A helical minibinder against a bacterial EVE domain

The target is a bacterial EVE domain-containing protein, and the chain considered here may be just one domain of it.

Target sequence: MARSYFLLKSEPNIWSINQQKIESNKGTLWDGVRNYQAANNLKKMQKGDFCFFYHSNIGKEIVGIVEVIKNAFIDPTDKKKRFVAVQVRFKKMLKKTVSLENIKKKKDLRHLSLIKQSRLSVMPIDSKSWKIINKMSNINK

Starting binder, 74 residues: QSQRGDVSREAAEQRLRDFREGVRERFREFAREFENGEFTEEVEQDMEEFYFAVRRFFRFMREVLRAIAERENQ

Co-folded model of the target and the binder:
């Protein structure tokens, strides 16, 4: 089993999960990342990996899942060729969104960079945390 | 194959309103950080990242609006 999991932040008033869904199988380039830790996390992604799509700012909740469809490559928006981009496509909407507030209440999730590093826009999610968050999204099923 | 052609005029207009509000709020935050002497390299990185998100929005919306115009001209 080689699938890894991540989380991507996006401001919903600028780029929402619904816009990502409209791009469908074509997906979008996830470019413009300028934080080195976030860029290093992009470099760890492989085609077929899944990412939570997190609505930041006014949203503060995980709303969906996207799939990595192209490994990291030099970000064409970076003239100095120091940063990377990936390509992702919409995979699914969560049946129930998972708020940051509820994530903070889970003892087993308090280690996540989502809680500890508010400015970090790309982060890994360990397999245990991935399962916990997905279970939270299926409550009331 | 994107679903840009399925976006209604009403949905597109709502997206433009949400976008306008998002940009206004983000610029207020940047201005506050500047006024408070908190305009750090991390904030500059956030501004650059925000710029590329805005660019993605305009590319998306241009195609959506083009598709709406085509439907309305049939």
């Amino acid at each position: 089993m080689a699938r890894s999991y991540f989380l991507l932040k996006s401001e919903p008033n600028i780029w929402s999960i619904n816009q990502q869904k409209i791009e469908s199988n074509k997906g979008t380039l996830w470019d413009g990342v300028r934080n080195y830790q976030a860029a290093n996390n992009l470099k760890k992604m492989q085609k077929g990996d899944f990412c939570f799509f997190y609505h930041s700012n006014i949203g503060k909740e995980i709303v969906g899942i996207v799939e990595v469809i192209k490994n990291a490559f030099i970000d064409p928006t970076d003239k100095k060729k120091r940063f990377v981009a990936v390509q992702v496509r919409f995979k699914k909407m969560l049946k129930k969104t998972v708020s940051l507030e509820n994530i903070k209440k889970k003892k087993d999730l308090r280690h996540l960079s989502l809680i500890k590093q508010s400015r970090l826009s790309v982060m890994p999610i360990d397999s245990k945390s991935w399962k916990i968050i997905n279970k939270m999204s299926n409550i009331n099923k | 194959q994107s679903q840009r052609g399925d976006v209604s005029r009403e949905a597109a207009e709502q997206r433009l309103r949400d976008f306008r509000e998002g940009v206004r709020e983000r610029f207020r935050e940047f201005a506050r950080e500047f006024e408070n002497g908190e305009f750090t390299e991390e904030v500059e990185q956030d501004m650059e990242e925000f710029y590329f998100a805005v660019r993605r929005f305009f590319r998306f919306m241009r195609e959506v609006l083009r598709a709406i115009a085509e439907r309305e001209n049939q």

The site is built mostly from loops. The target offers nonpolar surface at I14, W15 and I22, acidic groups at E11, E23 and D31, and basic groups at R34 and R119. The binder meets it with two helices and an N-terminal loop.

All structures and binding effects described here are computed predictions rather than measurements. Every mutation is in the binder, and each variant is compared with the reference, the best design so far, which at first is the starting binder.

The first variant combines F57->V and F60->H and is predicted to be severely damaging. In the reference, these second-helix rings cover the target, F57 at I14 and F60 at W15, Q19 and I22. The variant cannot be placed reliably. Shrinking one side chain while making the other polar may remove too much nonpolar contact.

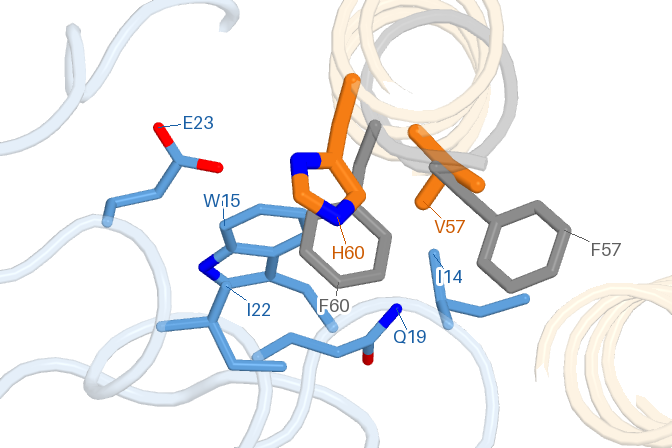
F60->H and F57->V, with old side chains in gray, new ones in orange, and target I14, W15, Q19 and I22 in blue. Only one of the repeated predictions is pictured each time, with dashes for its possible hydrogen bonds; only those that persist from model to model count as bonds in the text.

Together, D18->I, F52->Y and A53->Y are expected to hurt. Binder positions 18 and 52 keep their partners. Y53 replaces an alanine that grazes target I14, bonding to the target's K9 backbone and lying against S10 and W15. Meanwhile the first helix loses hydrogen bonds to target Q19 and N13, suggesting that the added bulk shifts the binder.

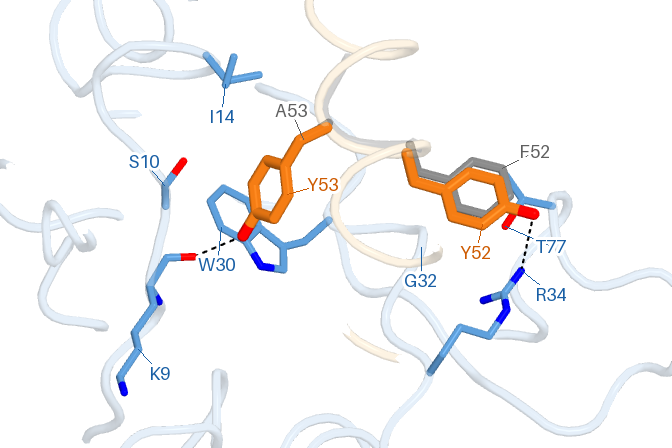
F52->Y and A53->Y with target K9, S10, I14, G32 and T77.

The calculation strongly disfavors Q3->M with R15->E. In the reference, binder Q3 makes a backbone hydrogen bond with target I22, while binder R15 bonds to target Q19 and the backbone of P12 and N13. No dependable complex emerges for the variant. Glutamate may be poorly suited beside backbone oxygens, though its effect cannot be separated from the methionine's.

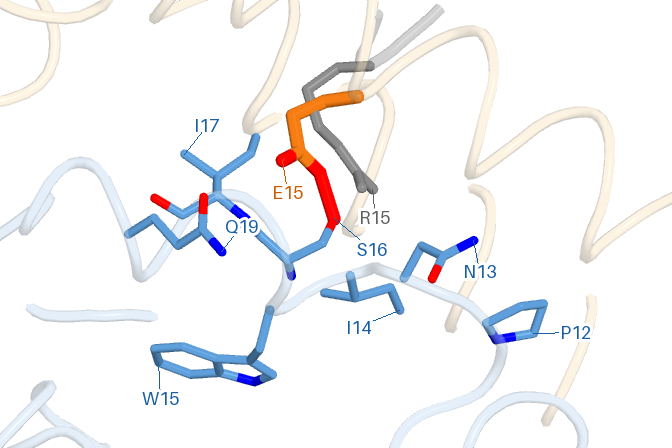
R15->E with target P12, N13 and Q19.

F19->L and F27->L are predicted to be tolerated, without a gain that would change the reference. Binder L19 gives up the ring's packing against target I14 but retains the backbone hydrogen bond to N13, which needs no particular side chain. Binder position 27 makes no lasting target contact in either form.

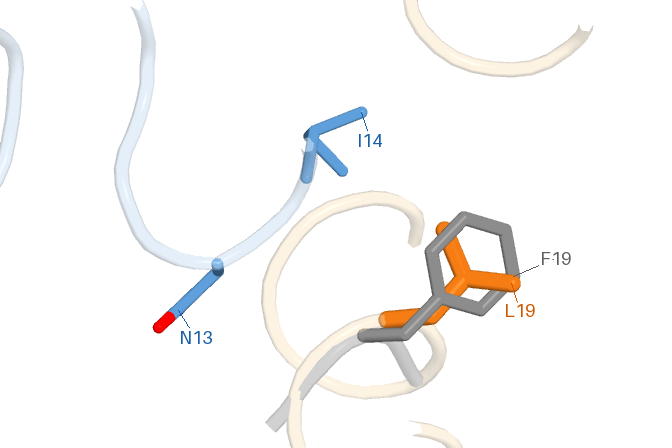
F19->L with target N13 and I14.

With D18->A, Q45->A and F52->Y, the modelled interface improves, and this variant becomes the reference. The alanines still touch target N13 and R34, respectively. Binder Y52 preserves the ring's contact with target G32 and T77 and adds a hydrogen bond to the T77 backbone, while binder E49 gains contact with G32. Either the new hydroxyl or the trimming of polar side chains could be responsible.

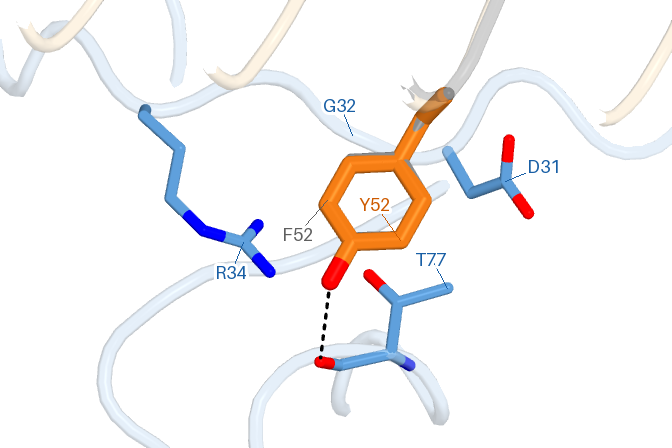
F52->Y with target G32 and T77.

Combining F19->Y, R26->M and D46->R is predicted to diminish binding sharply. The reference pairs binder R26 with target E11 and binder D46 with target R119. Methionine cannot form the first salt bridge, and arginine would turn the second into a repulsion. That is a plausible cause, but the variant's placement is too uncertain to inspect.

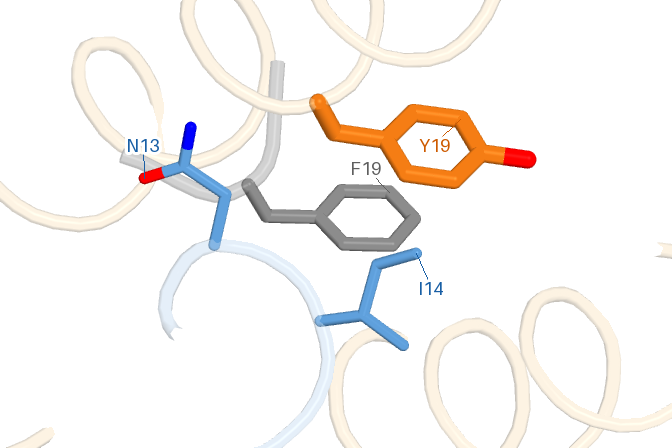
F19->Y with target N13 and I14.

A18->T with A45->H is expected to hurt badly. The binder's alanines lie against target N13 and R34, and their replacement leaves no trustworthy bound arrangement. Threonine is less comfortable in a helix than alanine, but the contacts do not explain so large a loss, since the starting binder accommodates bigger residues at both positions.

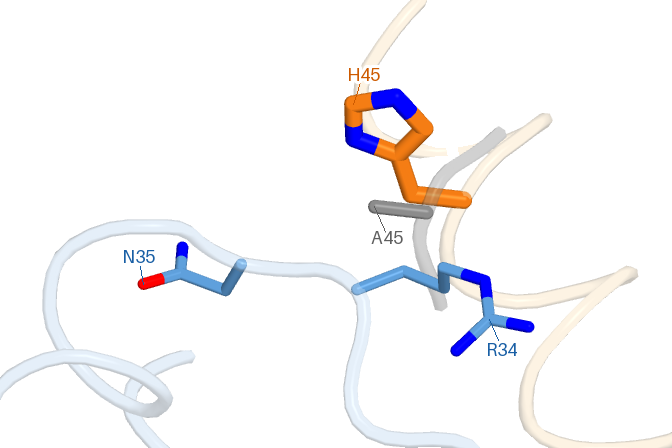
A45->H with target R34 and N35.

The pair F50->H and F57->H is favored by the calculation and is carried forward. Binder H50 stays against target I14 but no longer against E11. H57 exchanges contact with I14 for a hydrogen bond to target Q19, on which binder R15 now also rests. Histidine offers a flat ring with polar atoms, which may suit this border between nonpolar and polar surface, though neither mutation is tested alone.

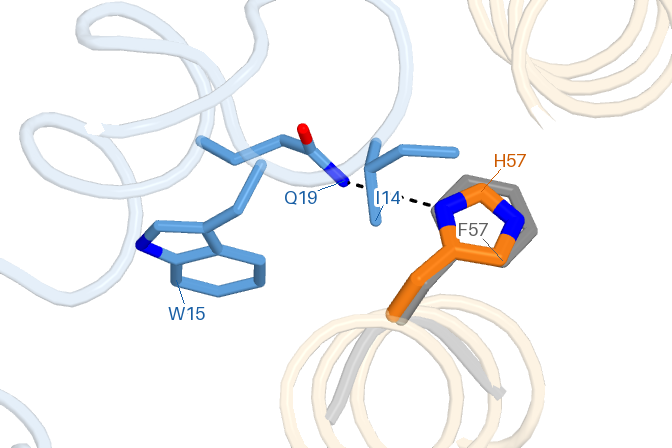
F57->H with target I14, W15 and Q19.

When E48->D accompanies A53->E, the modelled interface deteriorates. The shorter D48 touches target R34 without forming the salt bridge. Binder E53 gains hydrogen bonds to target S10 and the E11 backbone, but brings its negative charge near that of E11 and against nonpolar I14 and W15. Repulsion and the cost of burying a carboxylate may outweigh the new bonds.

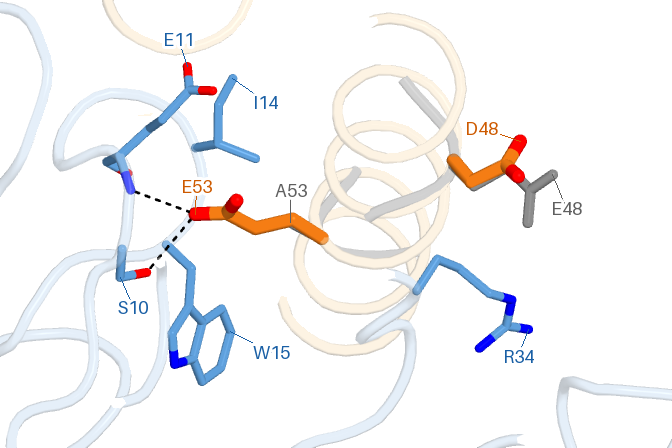
A53->E and E48->D with target S10, E11, I14, W15 and R34.

A variant bearing A18->H, G22->Q and R55->T is predicted to be highly damaging. Binder H18 meets target N13, and Q22 reaches target E11, N13 and I14 where glycine made little contact. However, T55 forfeits the salt bridge to target D31, and binder Q3 loses its backbone bond to target I22. The lost charge pair or crowding along the first helix could account for the result.

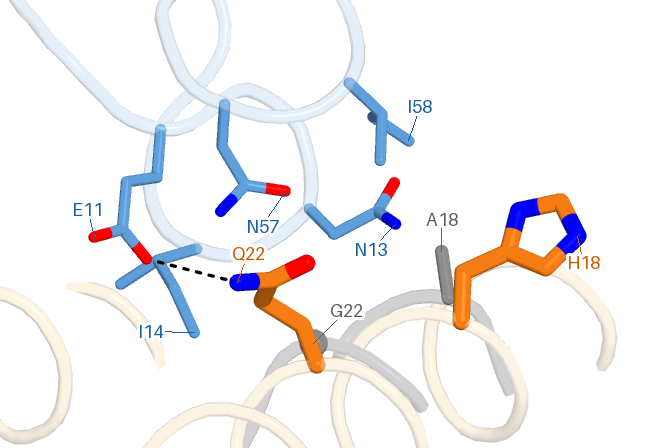
G22->Q and A18->H with target E11, N13 and I14.

V23->L, D46->W and E48->T are strongly disfavored as a set. Binder L23 makes fuller contact with target I14, but W46 and T48 merely lean on target R119 and R34, where the acids formed salt bridges. A bulky indole in place of the charge partner of R119 is a likely liability, although this variant does not isolate it.

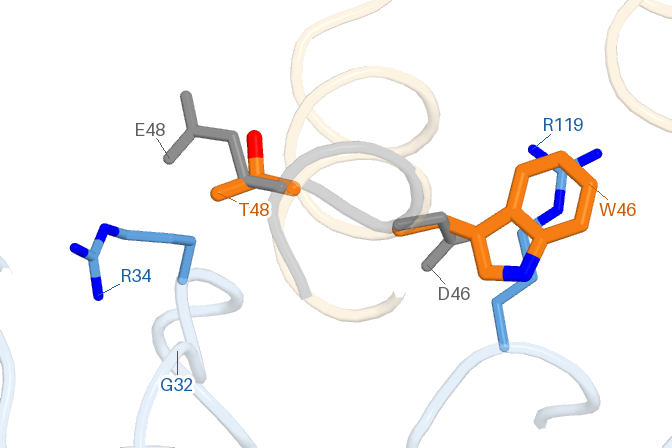
E48->T and D46->W with target G32, R34 and R119.

The modelled interface deteriorates markedly with E42->P, D46->E and Y52->L. Binder E46 preserves the salt bridge to target R119, whereas P42 nearly loses touch with that arginine. L52 still meets target G32 and T77 but has no hydroxyl to offer the backbone. Proline may disturb the second helix, and leucine may fit this loop less well than a flat ring.

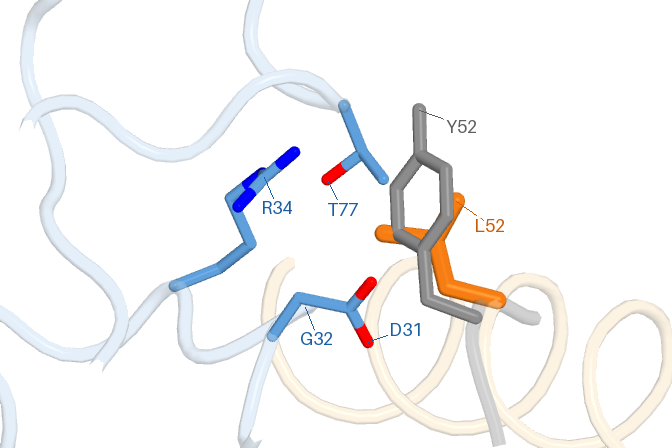
Y52->L with target G32 and T77.

R4->Y with R15->F is predicted to boost binding, and both enter the reference. Binder R4 formed a salt bridge with target E23 but sat near the like charge of target K26. Y4 hydrogen bonds to both and rests on target I22 and E23. F15 trades bonds to the target's P12 and N13 backbone for packing against N18, Q19 and I22, while binder Q3 shifts its hydrogen bond to the E23 backbone. Relief of repulsion and better cover of I22 may both contribute.

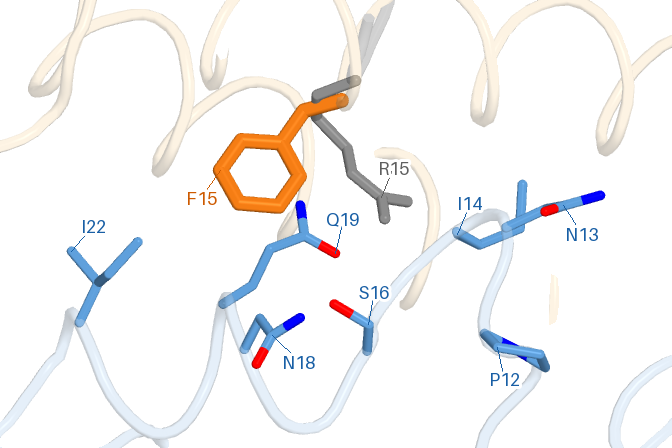
R15->F with target P12, N13, N18, Q19 and I22.

Introducing Q3->H, R26->K and R56->M is expected to hurt. Binder K26 maintains the salt bridge to target E11, but H3 loses the bond to the target's E23 backbone. M56 stays on target W15 and reaches T28, while surrendering the arginine's salt bridge and backbone hydrogen bond to D31. These polar losses are the likelier explanation.

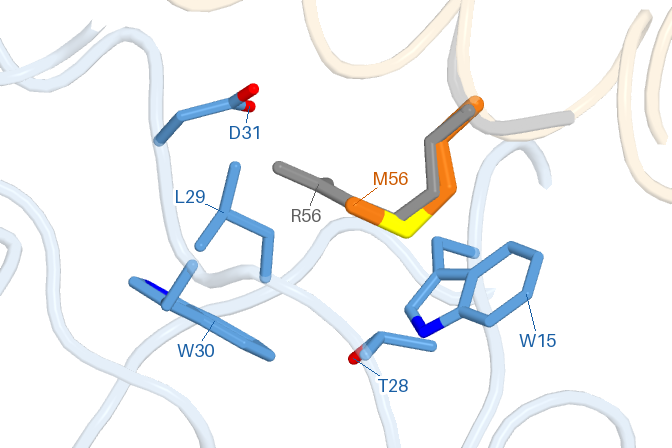
R56->M with target W15, T28 and D31.

The calculation disfavors the combination of Y4->R, V43->E and Y52->Q. Binder R4 regains its salt bridge to target E23 along with its proximity to target K26, and position 43 remains marginal to target R119. Q52 still touches target G32 and T77, but binder R55 loses its salt bridge to D31. The result is consistent with a role for either tyrosine.

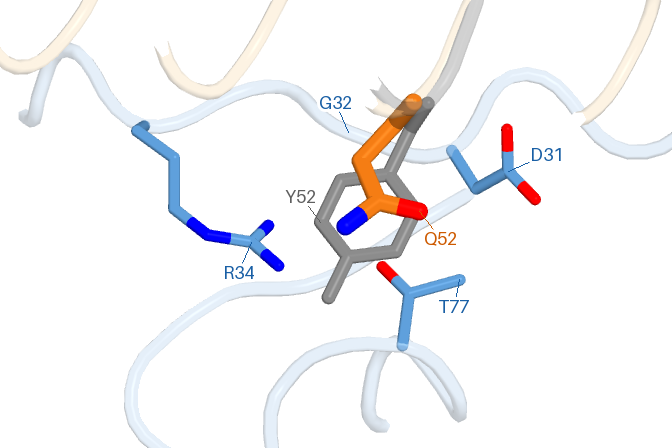
Y52->Q with target D31, G32 and T77.

Predicted binding is essentially unchanged by E42->D with E48->L, so the reference stands. Binder D42 falls short of a salt bridge with target R119, and L48 retains only packing against target R34. These charge pairs appear dispensable, although a new hydrogen bond from binder H50 to target E11 may offset their loss.

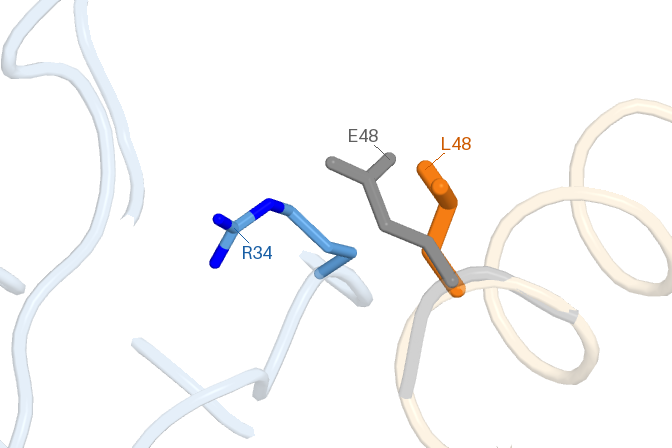
E48->L with target R34.

F19->G together with F39->L is predicted to be neutral and is not retained. Even glycine keeps the backbone bond to target N13, and binder V54 and H57 take up contact with target I14, perhaps compensating for the missing ring. Binder position 39, in a loop, has no persistent target partner before or after.

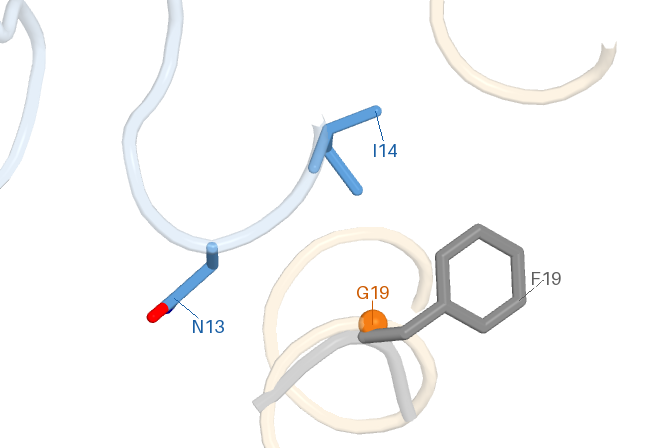
F19->G with target N13 and I14.

The best design overall carries R4->Y, R15->F, D18->A, Q45->A, F50->H, F52->Y and F57->H. The calculation favors it far above the starting binder and models its interface with confidence.

Final binder: QSQYGDVSREAAEQFLRAFREGVRERFREFAREFENGEFTEEVEADMEEHYYAVRRHFRFMREVLRAIAERENQ

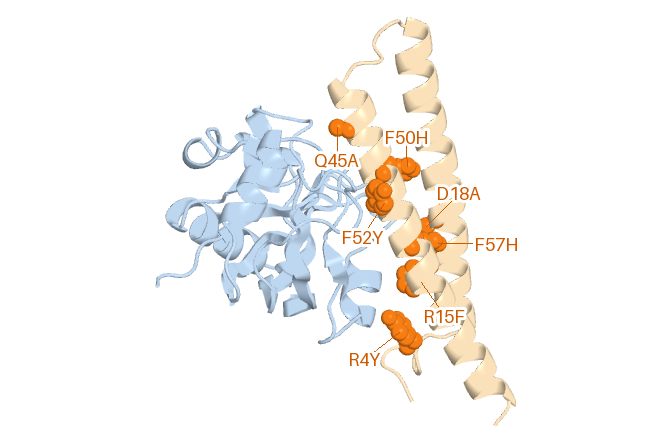
The final complex, with the target in pale blue, the binder in pale orange, and side chains that differ from the start as orange spheres.

For this target, the predictions favor aromatic cover supported by matched charges. Binder Y4, F15 and F60 surround target I22, with the tyrosine also bonding to target E23 and K26. Histidines at binder positions 50 and 57 suit the surface at target I14 and Q19, and tyrosine at 52 suits target G32 and T77. The favored charge pattern sets binder R26 against target E11, binder R55 and R56 against target D31, and acids at binder 33 and 46 against target R119. Alanine is preferred at binder 18 and 45, whereas the side chains at 19 and 48 appear more negotiable.

The calculation disfavors variants that put large residues at binder positions 22 or 53, an acid at 15, proline at 42 or a nonaromatic residue at 52, as well as those that remove the charge at 46, 55 or 56. Because the mutations come in groups, each single-position preference is an inference. Across the variants, extra contacts alone are not predicted to help when they come with mismatched charge or the loss of established polar pairings.